The target was a tyrosine-type recombinase/integrase from Aeromonas veronii.

Target sequence: MPLSDITARQAKYTGKPQKLSDEKGLFLLVNQSGKYWRLKYRYGGKEKMLALGVYPEVSLKEARTKRDDARRLLAEGVDPGLLRKQSKAANRLASENSFEVLAREWHQSQLALWSPGHATRVIESLEMDAFPDLGLVPVAELTAPMMLDALRKVEKRGGY

Starting minibinder sequence: MSRYLFDIIFEIFIYALRRVAERRGVEFEVEELSPYRVRLSSEGIEVEVDRRKPKGYALMAGFLAYLNGYRFELSEDGELRIYREEQ

Predicted starting complex, target first:
Amino acid sequence: MPLSDITARQAKYTGKPQKLSDEKGLFLLVNQSGKYWRLKYRYGGKEKMLALGVYPEVSLKEARTKRDDARRLLAEGVDPGLLRKQSKAANRLASENSFEVLAREWHQSQLALWSPGHATRVIESLEMDAFPDLGLVPVAELTAPMMLDALRKVEKRGGY
Amino acid sequence: MSRYLFDIIFEIFIYALRRVAERRGVEFEVEELSPYRVRLSSEGIEVEVDRRKPKGYALMAGFLAYLNGYRFELSEDGELRIYREEQ
């Protein structure tokens, strides 16, 4: 029997965790700390669990959409839990290697080779003309259009 | 002076590639072919980059992703797509 919005809203912790089942592996876990959407699924002969969010921030309708997206991946032979884990790892790596972080590190490594005046001109050029558009972008995610667009703005201001 | 900022960005990319190769403990070589062209190589993978062309920066970004364990594809019009390699 599918879960209703009323049942999800009125569910309360009774002193032990409860699972309120919807359909196709989706359920609402009710415990002392809150109400959590979970998806139980099988992959490679093993039963697995995927967190889909916290009620009520994630509604029943949104939870069903997330379930269906995950089940679409399963139909394609993809483990939705593994894909999420891989995406999180990629995001952490990207944040550690932003263009600005690496540019400032490079600038520091060059200081022994440059006059103070030259060192200042280099970093000021980057701060004015590169970092506003590129600085927070991970270097591995920089694209040719991004770099070209940023550099064309400098040319239009008469930087040549 | 007309390519001053381009030259700086190019050097930062080369620096980033060396730092990533160092962290991974892999061989990385840069060979200057001309004042504007370099060959980047690691573990049998090579790319040639012309620092005067926007596509060259896309190739360097793709090579950086490769050194970090990702895969990349560069389309004919210069669009770079980056993927996590599946185990």

All structures and binding effects described here came from computation, not from measurement.

The first variant combined p.Phe13Met, p.Tyr15Glu and p.Leu80Arg. Binder Phe13 had rested on target Val139, Leu142 and Met147, Tyr15 had hydrogen-bonded to target Glu105 beside Trp106, and Leu80 had grazed target Ala140. Following these changes, the binder was predicted to bind about as tightly as the starting design, which remained the working design. Met13 lost target Val139, Glu15 lost the hydrogen bond, and Arg80 made no lasting contact. The binder shifted, and new contacts, including a hydrogen bond from its Tyr4 to target His118, may have offset the losses.

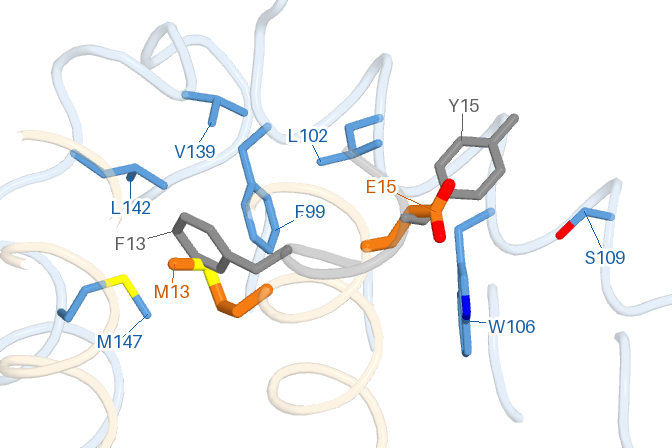
Changes p.Phe13Met and p.Tyr15Glu near target Trp106, Val139, Leu142 and Met147, with old side chains gray, new ones orange and target residues blue. Only one of the repeated predictions is pictured each time, with dashes for its possible hydrogen bonds; the text follows the consensus of the predictions, so the two can differ.

The next variant carried p.Ile8Tyr, p.Arg19Met and p.Arg84Asn. Binder Ile8 had touched target Trp106, Val122 and Leu126, Arg19 had formed a salt bridge with target Glu105, and Arg84 had met target Gln86. The set had a roughly neutral influence on predicted binding and was not kept. In a shifted pose, Tyr8 lost target Leu126, Asn84 lost its contact, and Met19 lay against target Leu102. That nonpolar contact may have partly replaced the salt bridge.

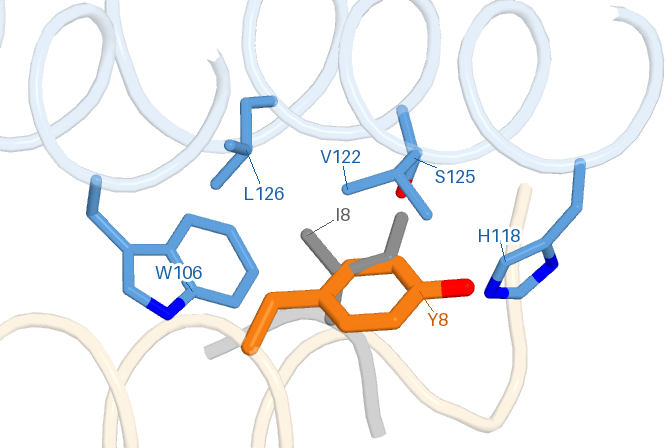
Change p.Ile8Tyr beside target Trp106, Val122 and Leu126.

The change p.Ile12Val shortened a side chain of the binder's first helix that sat against target Phe99, Ala103, Trp106 and Leu126. Predicted binding held, and the working design stayed as it was. Valine reached the same residues, suggesting that this hydrophobic patch did not need isoleucine's extra carbon.

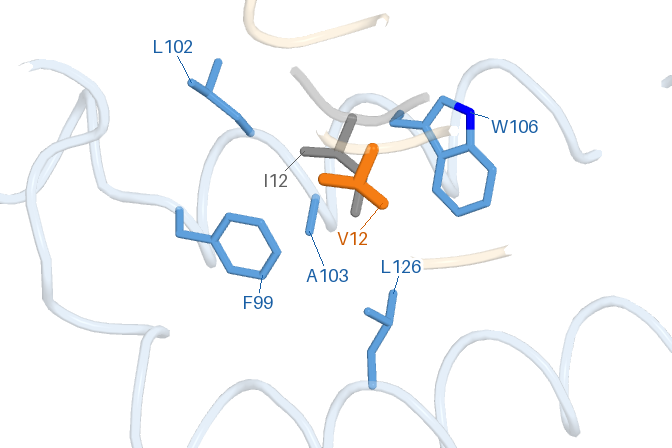
Change p.Ile12Val among target Phe99, Ala103, Trp106 and Leu126.

Both p.Ile12Val and p.Phe13Met then returned, joined by p.Val20Phe and p.Tyr57Phe. Binder Ile12 and Phe13 had occupied the patches described above, Val20 had no stable partner, and Tyr57, in the second helix, had touched target Met147. This variant was predicted to bind more tightly and became the working design. Phe20 reached target Asn97 and Val139 and Phe57 kept Met147, while Val12 lost target Leu126 and Met13 lost Met147. The added surface at position 20 was a plausible contributor, but it was not isolated.

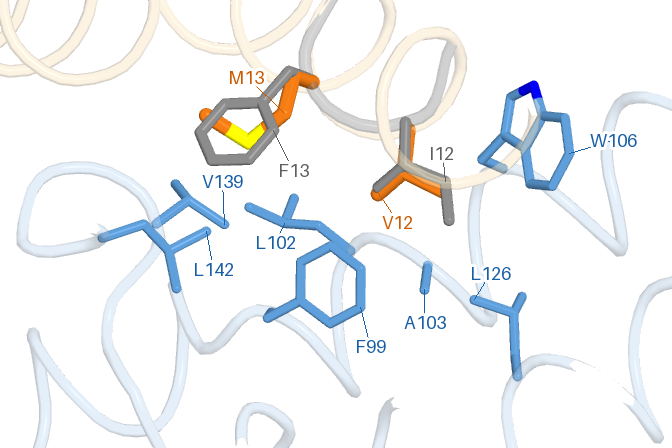
Changes p.Ile12Val and p.Phe13Met near target Phe99, Trp106, Val139 and Leu142.

Next came p.Ser2Asn, p.Met60Phe and p.Leu64Phe. Binder Ser2 had brushed target Leu151 and Glu155, Met60 had no regular contact, and Leu64 had covered target Val139 and Ala140. Together they strongly favored predicted binding and were carried forward. Asn2 additionally grazed target Val154, while Phe60 and Phe64 gained no partners. Elsewhere, binder Phe6, Met13 and Ala16 picked up target Met147, Phe99 and Leu102, respectively, so the changes may have seated the first helix better.

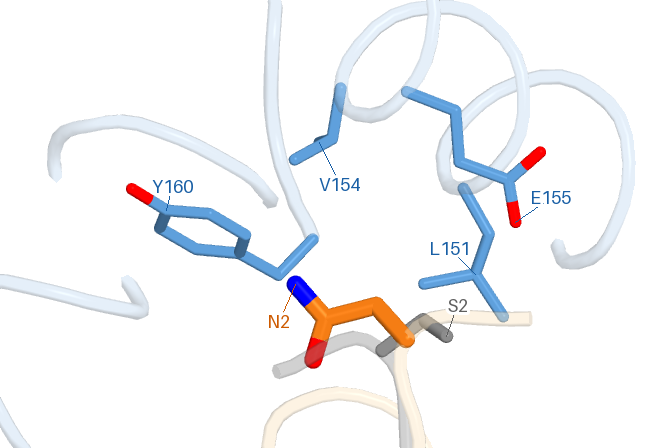
Change p.Ser2Asn near target Leu151, Val154, Glu155 and Tyr160.

The single change p.Leu5Phe enlarged a binder residue lying against target Asp129 and Leu151. Predicted binding worsened sharply, and leucine was retained. The ring added target Ala130 and Val154, but binder Met1 lost target Leu151 and its backbone hydrogen bond to Glu155. The extra bulk probably displaced the binder's N-terminus.

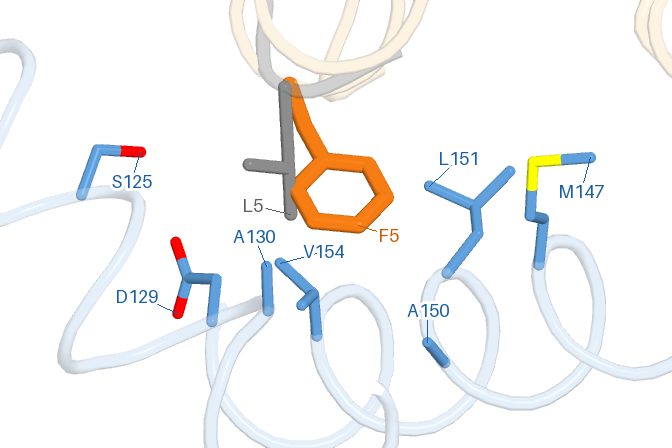
Change p.Leu5Phe among target Asp129, Ala130, Leu151 and Val154.

Another variant introduced p.Val12Ala, where binder Val12 had contacted target Phe99, Ala103 and Trp106. It was predicted to bind far less tightly than the working design and was discarded. Alanine kept those neighbors, but binder Phe6 and Ile9 both lost target Met147. A lone methyl group probably underfilled a space that valine or isoleucine could occupy.

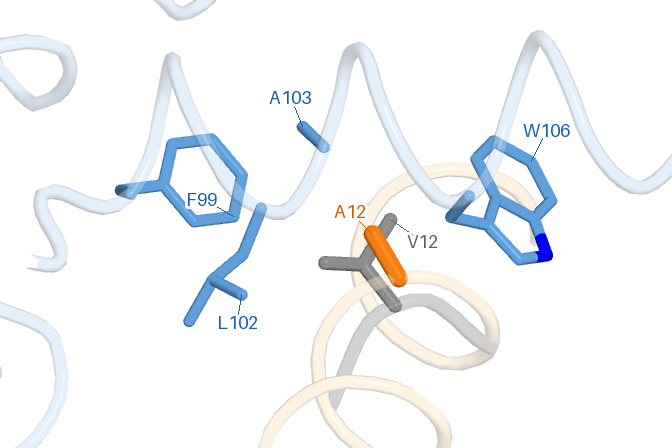
Change p.Val12Ala facing target Phe99, Ala103 and Trp106.

The change p.Ser42Leu fell in the binder's second strand, where serine had no persistent target contact. It favored predicted binding and entered the working design. Leucine made no such contact either, so the interface did not explain the gain; an effect on the binder's own fold was possible.

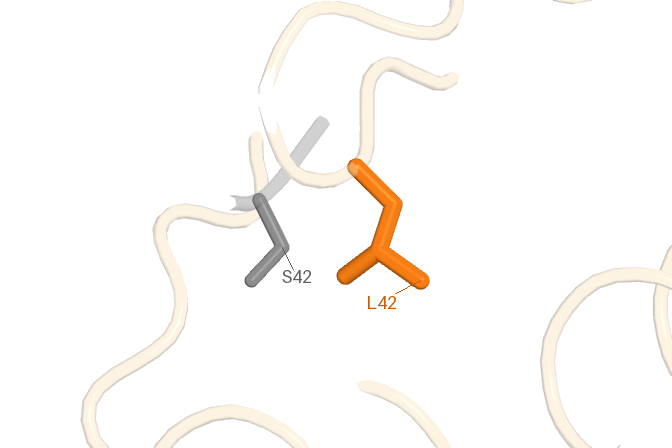
Change p.Ser42Leu, with no target residue close enough to be drawn.

The following variant combined p.Leu5Ile, p.Glu11Ala and p.Pro54Phe. Binder Leu5 had touched target Asp129 and Leu151, Glu11 target Trp106, and Pro54 target Leu148. Binding worsened in the prediction, and none was kept. Ile5 traded target Leu151 for Ser125 and Leu126, Ala11 still met Trp106, and Phe54 added target Ala144 and Met147. Binder Ile9 lost Met147, so the new contacts may have come at the expense of better ones.

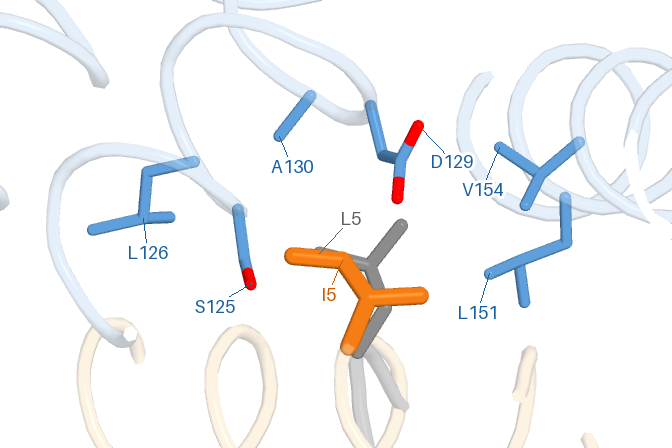
Change p.Leu5Ile near target Ser125, Leu126, Asp129 and Leu151.

The changes p.Phe6Gly, p.Ile8Ala, p.Ala16Ser and p.Phe64Ser were made together. Binder Phe6 had leaned on target Leu151, Ile8 on target Trp106, Val122 and Leu126, Ala16 on target Val139, and Phe64 on target Val139 and Ala140. Much weaker binding was predicted, and the variant was dropped. Gly6 and Ser16 made only glancing contacts, and Ala8 lost target Val122. Ser64 hydrogen-bonded to the target backbone at Val139 and Ala140, which apparently could not compensate for so much lost hydrophobic surface.

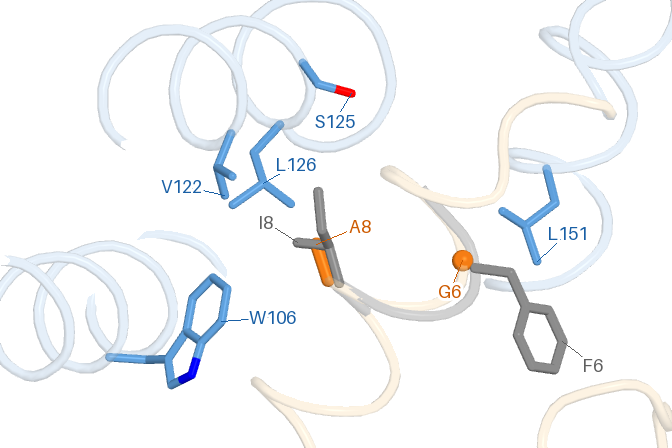
Changes p.Ile8Ala and p.Phe6Gly near target Trp106, Val122, Leu126 and Leu151.

A further variant carried p.Ile8Val, p.Phe57Ala and p.Phe64Val. Binder Ile8 and Phe64 had the partners just described, and Phe57 had spanned target Ala144, Met147, Leu148 and Leu151. The set strongly disfavored predicted binding and was rejected. Both valines kept their neighbors, but Ala57 reached only target Met147. Removing that ring was a likely cost, although the other truncations may have contributed.

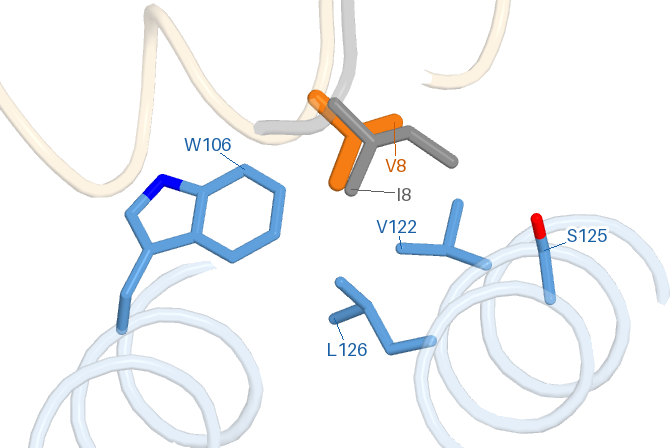
Change p.Ile8Val beside target Trp106, Val122 and Leu126.

The change p.Ile8Leu was then tested alone, replacing the binder isoleucine that touched target Trp106, Val122 and Leu126. Predicted binding improved, and the variant became the working design. Leucine kept target Val122 and Leu126 but left Trp106. Fewer partners did not explain the gain; leucine's shape or greater helix propensity may have been responsible.

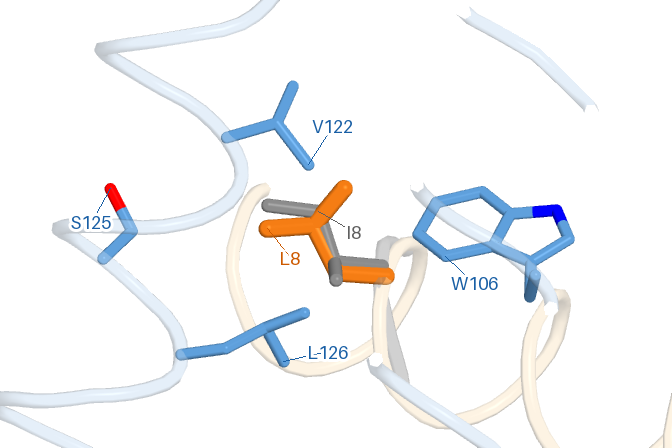
Change p.Ile8Leu near target Trp106, Val122 and Leu126.

In this new background p.Val12Ala was repeated, with binder Val12 still against target Phe99, Ala103 and Trp106. The variant was predicted to bind less tightly, and valine stayed. Alanine kept the same partners, while binder Phe6 lost target Met147 and Phe57 moved from target Leu142 and Thr143 toward Leu148 and Leu151. The result again suggested an underfilled site.

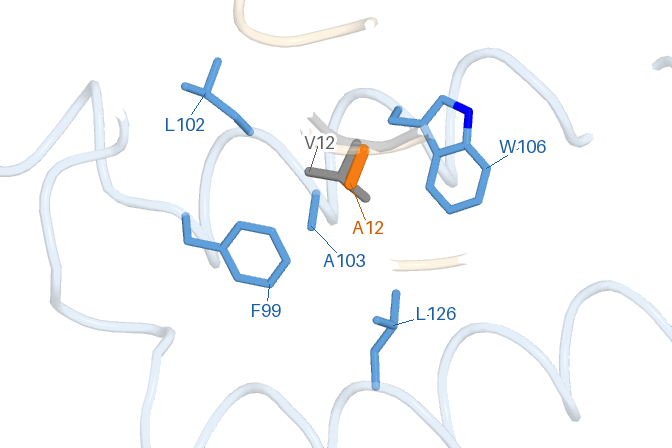
Change p.Val12Ala among target Phe99, Leu102, Ala103 and Trp106.

The next variant joined p.Asn2Ser, p.Arg23Lys and p.Phe57Tyr. The backbone of binder Asn2 had hydrogen-bonded to target Glu155, Arg23 had hydrogen-bonded to target Asn97, and Phe57 had covered target Leu142, Thr143, Ala144 and Met147. These changes heavily disfavored predicted binding and were not adopted. Ser2 still bonded to Glu155, but the shorter Lys23 lost Asn97, and Tyr57 lost Leu142 and Thr143. Either the missing hydrogen bond or a hydroxyl on a largely nonpolar patch could have contributed.

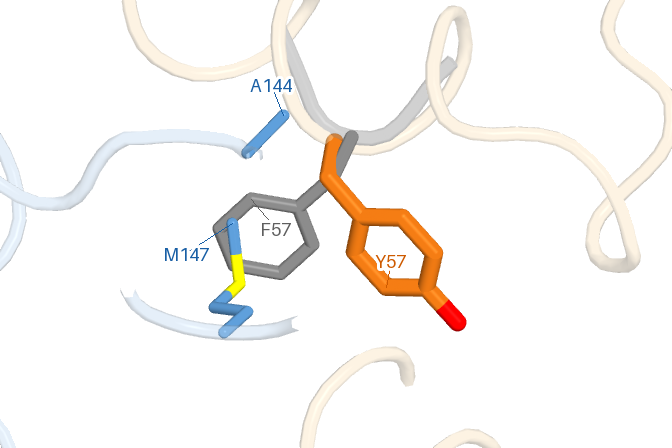
Change p.Phe57Tyr near target Ala144 and Met147, with the old binder laid onto the new pose.

The change p.Phe57Ile altered only the binder ring that covered target Leu142, Thr143, Ala144 and Met147. Computed binding worsened, so phenylalanine remained. Isoleucine reached only target Ala144 and Met147, and binder Phe6 lost Met147. Hydrophobicity alone seemed insufficient without the ring's reach.

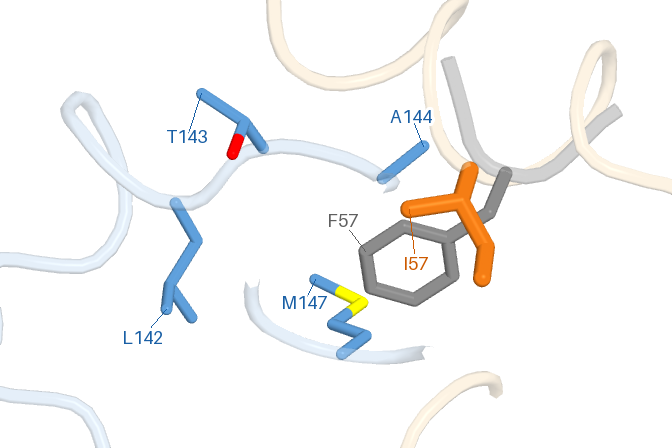
Change p.Phe57Ile beside target Leu142, Thr143, Ala144 and Met147.

Another variant combined p.Phe20Ile, p.Val38Ile and p.Ala58Glu. Binder Phe20 had bridged target Asn97 and Val139, Val38 had no stable contact, and Ala58 had skimmed target Ala144. It was predicted to bind less tightly and was set aside. Ile20 lost target Val139, while positions 38 and 58 gained no partners. This was consistent with a benefit from the ring at position 20, without isolating it.

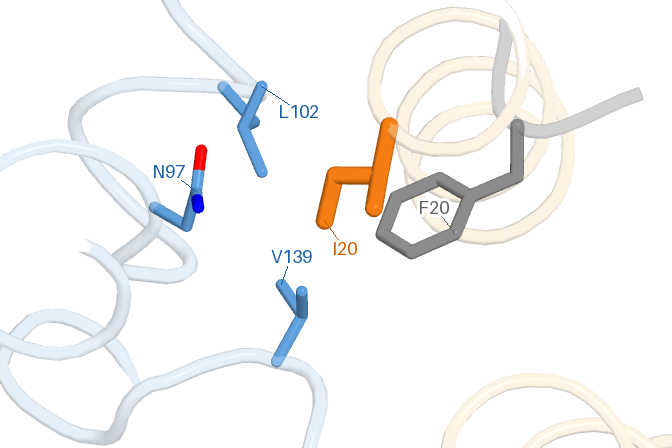
Change p.Phe20Ile near target Asn97, Leu102 and Val139.

The change p.Leu8Phe placed a ring where binder Leu8 had touched target Val122 and Leu126. It disfavored predicted binding, and leucine was kept. Phe8 added target Trp106 and Ser125, yet binder Phe6 lost target Met147 and Phe57 lost target Leu142 and Thr143. The ring may have nudged the helices out of position, although similar losses had accompanied unrelated changes.

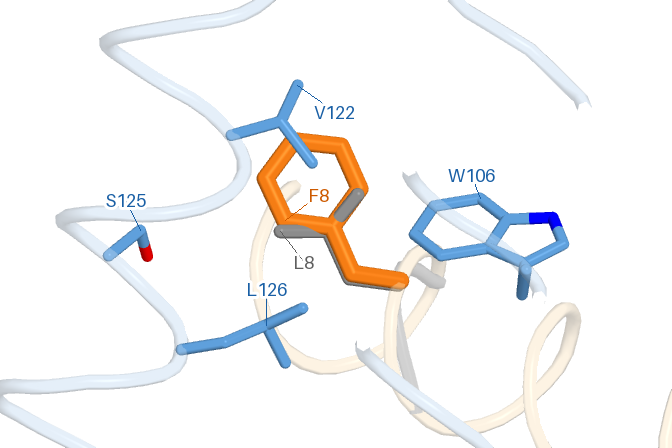
Change p.Leu8Phe among target Trp106, Val122, Ser125 and Leu126.

The change p.Met1Glu replaced the binder's first residue, which had rested on target Leu151 and made a backbone hydrogen bond to Glu155. Predicted binding worsened, and the change was not kept. Glu1 lost both interactions and lay against target Tyr160 instead. A carboxylate was probably ill suited to a site between a leucine and another acid.

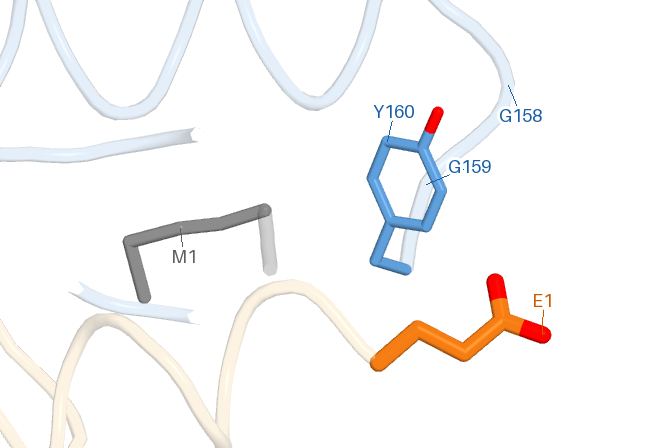
Change p.Met1Glu near target Gly158, Gly159 and Tyr160, with the old binder laid onto the new pose.

The best design overall was the working design established by p.Ile8Leu, which also carried p.Ser2Asn, p.Ile12Val, p.Phe13Met, p.Val20Phe, p.Ser42Leu, p.Tyr57Phe, p.Met60Phe and p.Leu64Phe. It was predicted to bind far better than the starting design, and its interface was modelled with confidence.

Final sequence: MNRYLFDLIFEVMIYALRRFAERRGVEFEVEELSPYRVRLSLEGIEVEVDRRKPKGFALFAGFFAYLNGYRFELSEDGELRIYREEQ

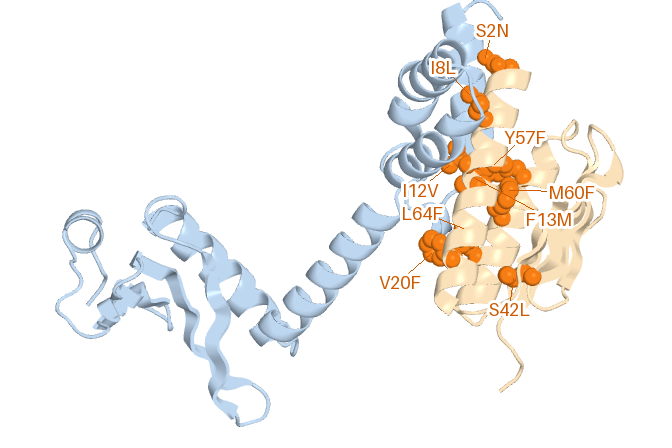
The final complex, with the target pale blue, the binder pale orange and side chains that differ from the start as orange spheres.

Overall, the predictions favored hydrophobic side chains sized to each site. The binder's first helix did best with Leu5 against target Asp129 and Leu151, Leu8 against target Val122 and Leu126, and valine or isoleucine at position 12 against target Phe99, Ala103 and Trp106. Phenylalanine suited binder position 57, over target Leu142 to Met147. Phenylalanines at binder positions 20 and 64, both near target Val139, were supported only in combination, and Leu42 helped without contacting the target.

At the edges, the best model kept binder Met1 on target Leu151, backbone hydrogen bonds to target Glu155, and binder Arg23 bonded to target Asn97. Binder Tyr15 and Arg19 engaged target Glu105, though each was replaced in a combination at no net predicted cost. The predictions argued against phenylalanine at binder positions 5 and 8, alanine at 12, loss of the ring at 57, glutamate at 1, and shrinking several hydrophobic contact residues at once.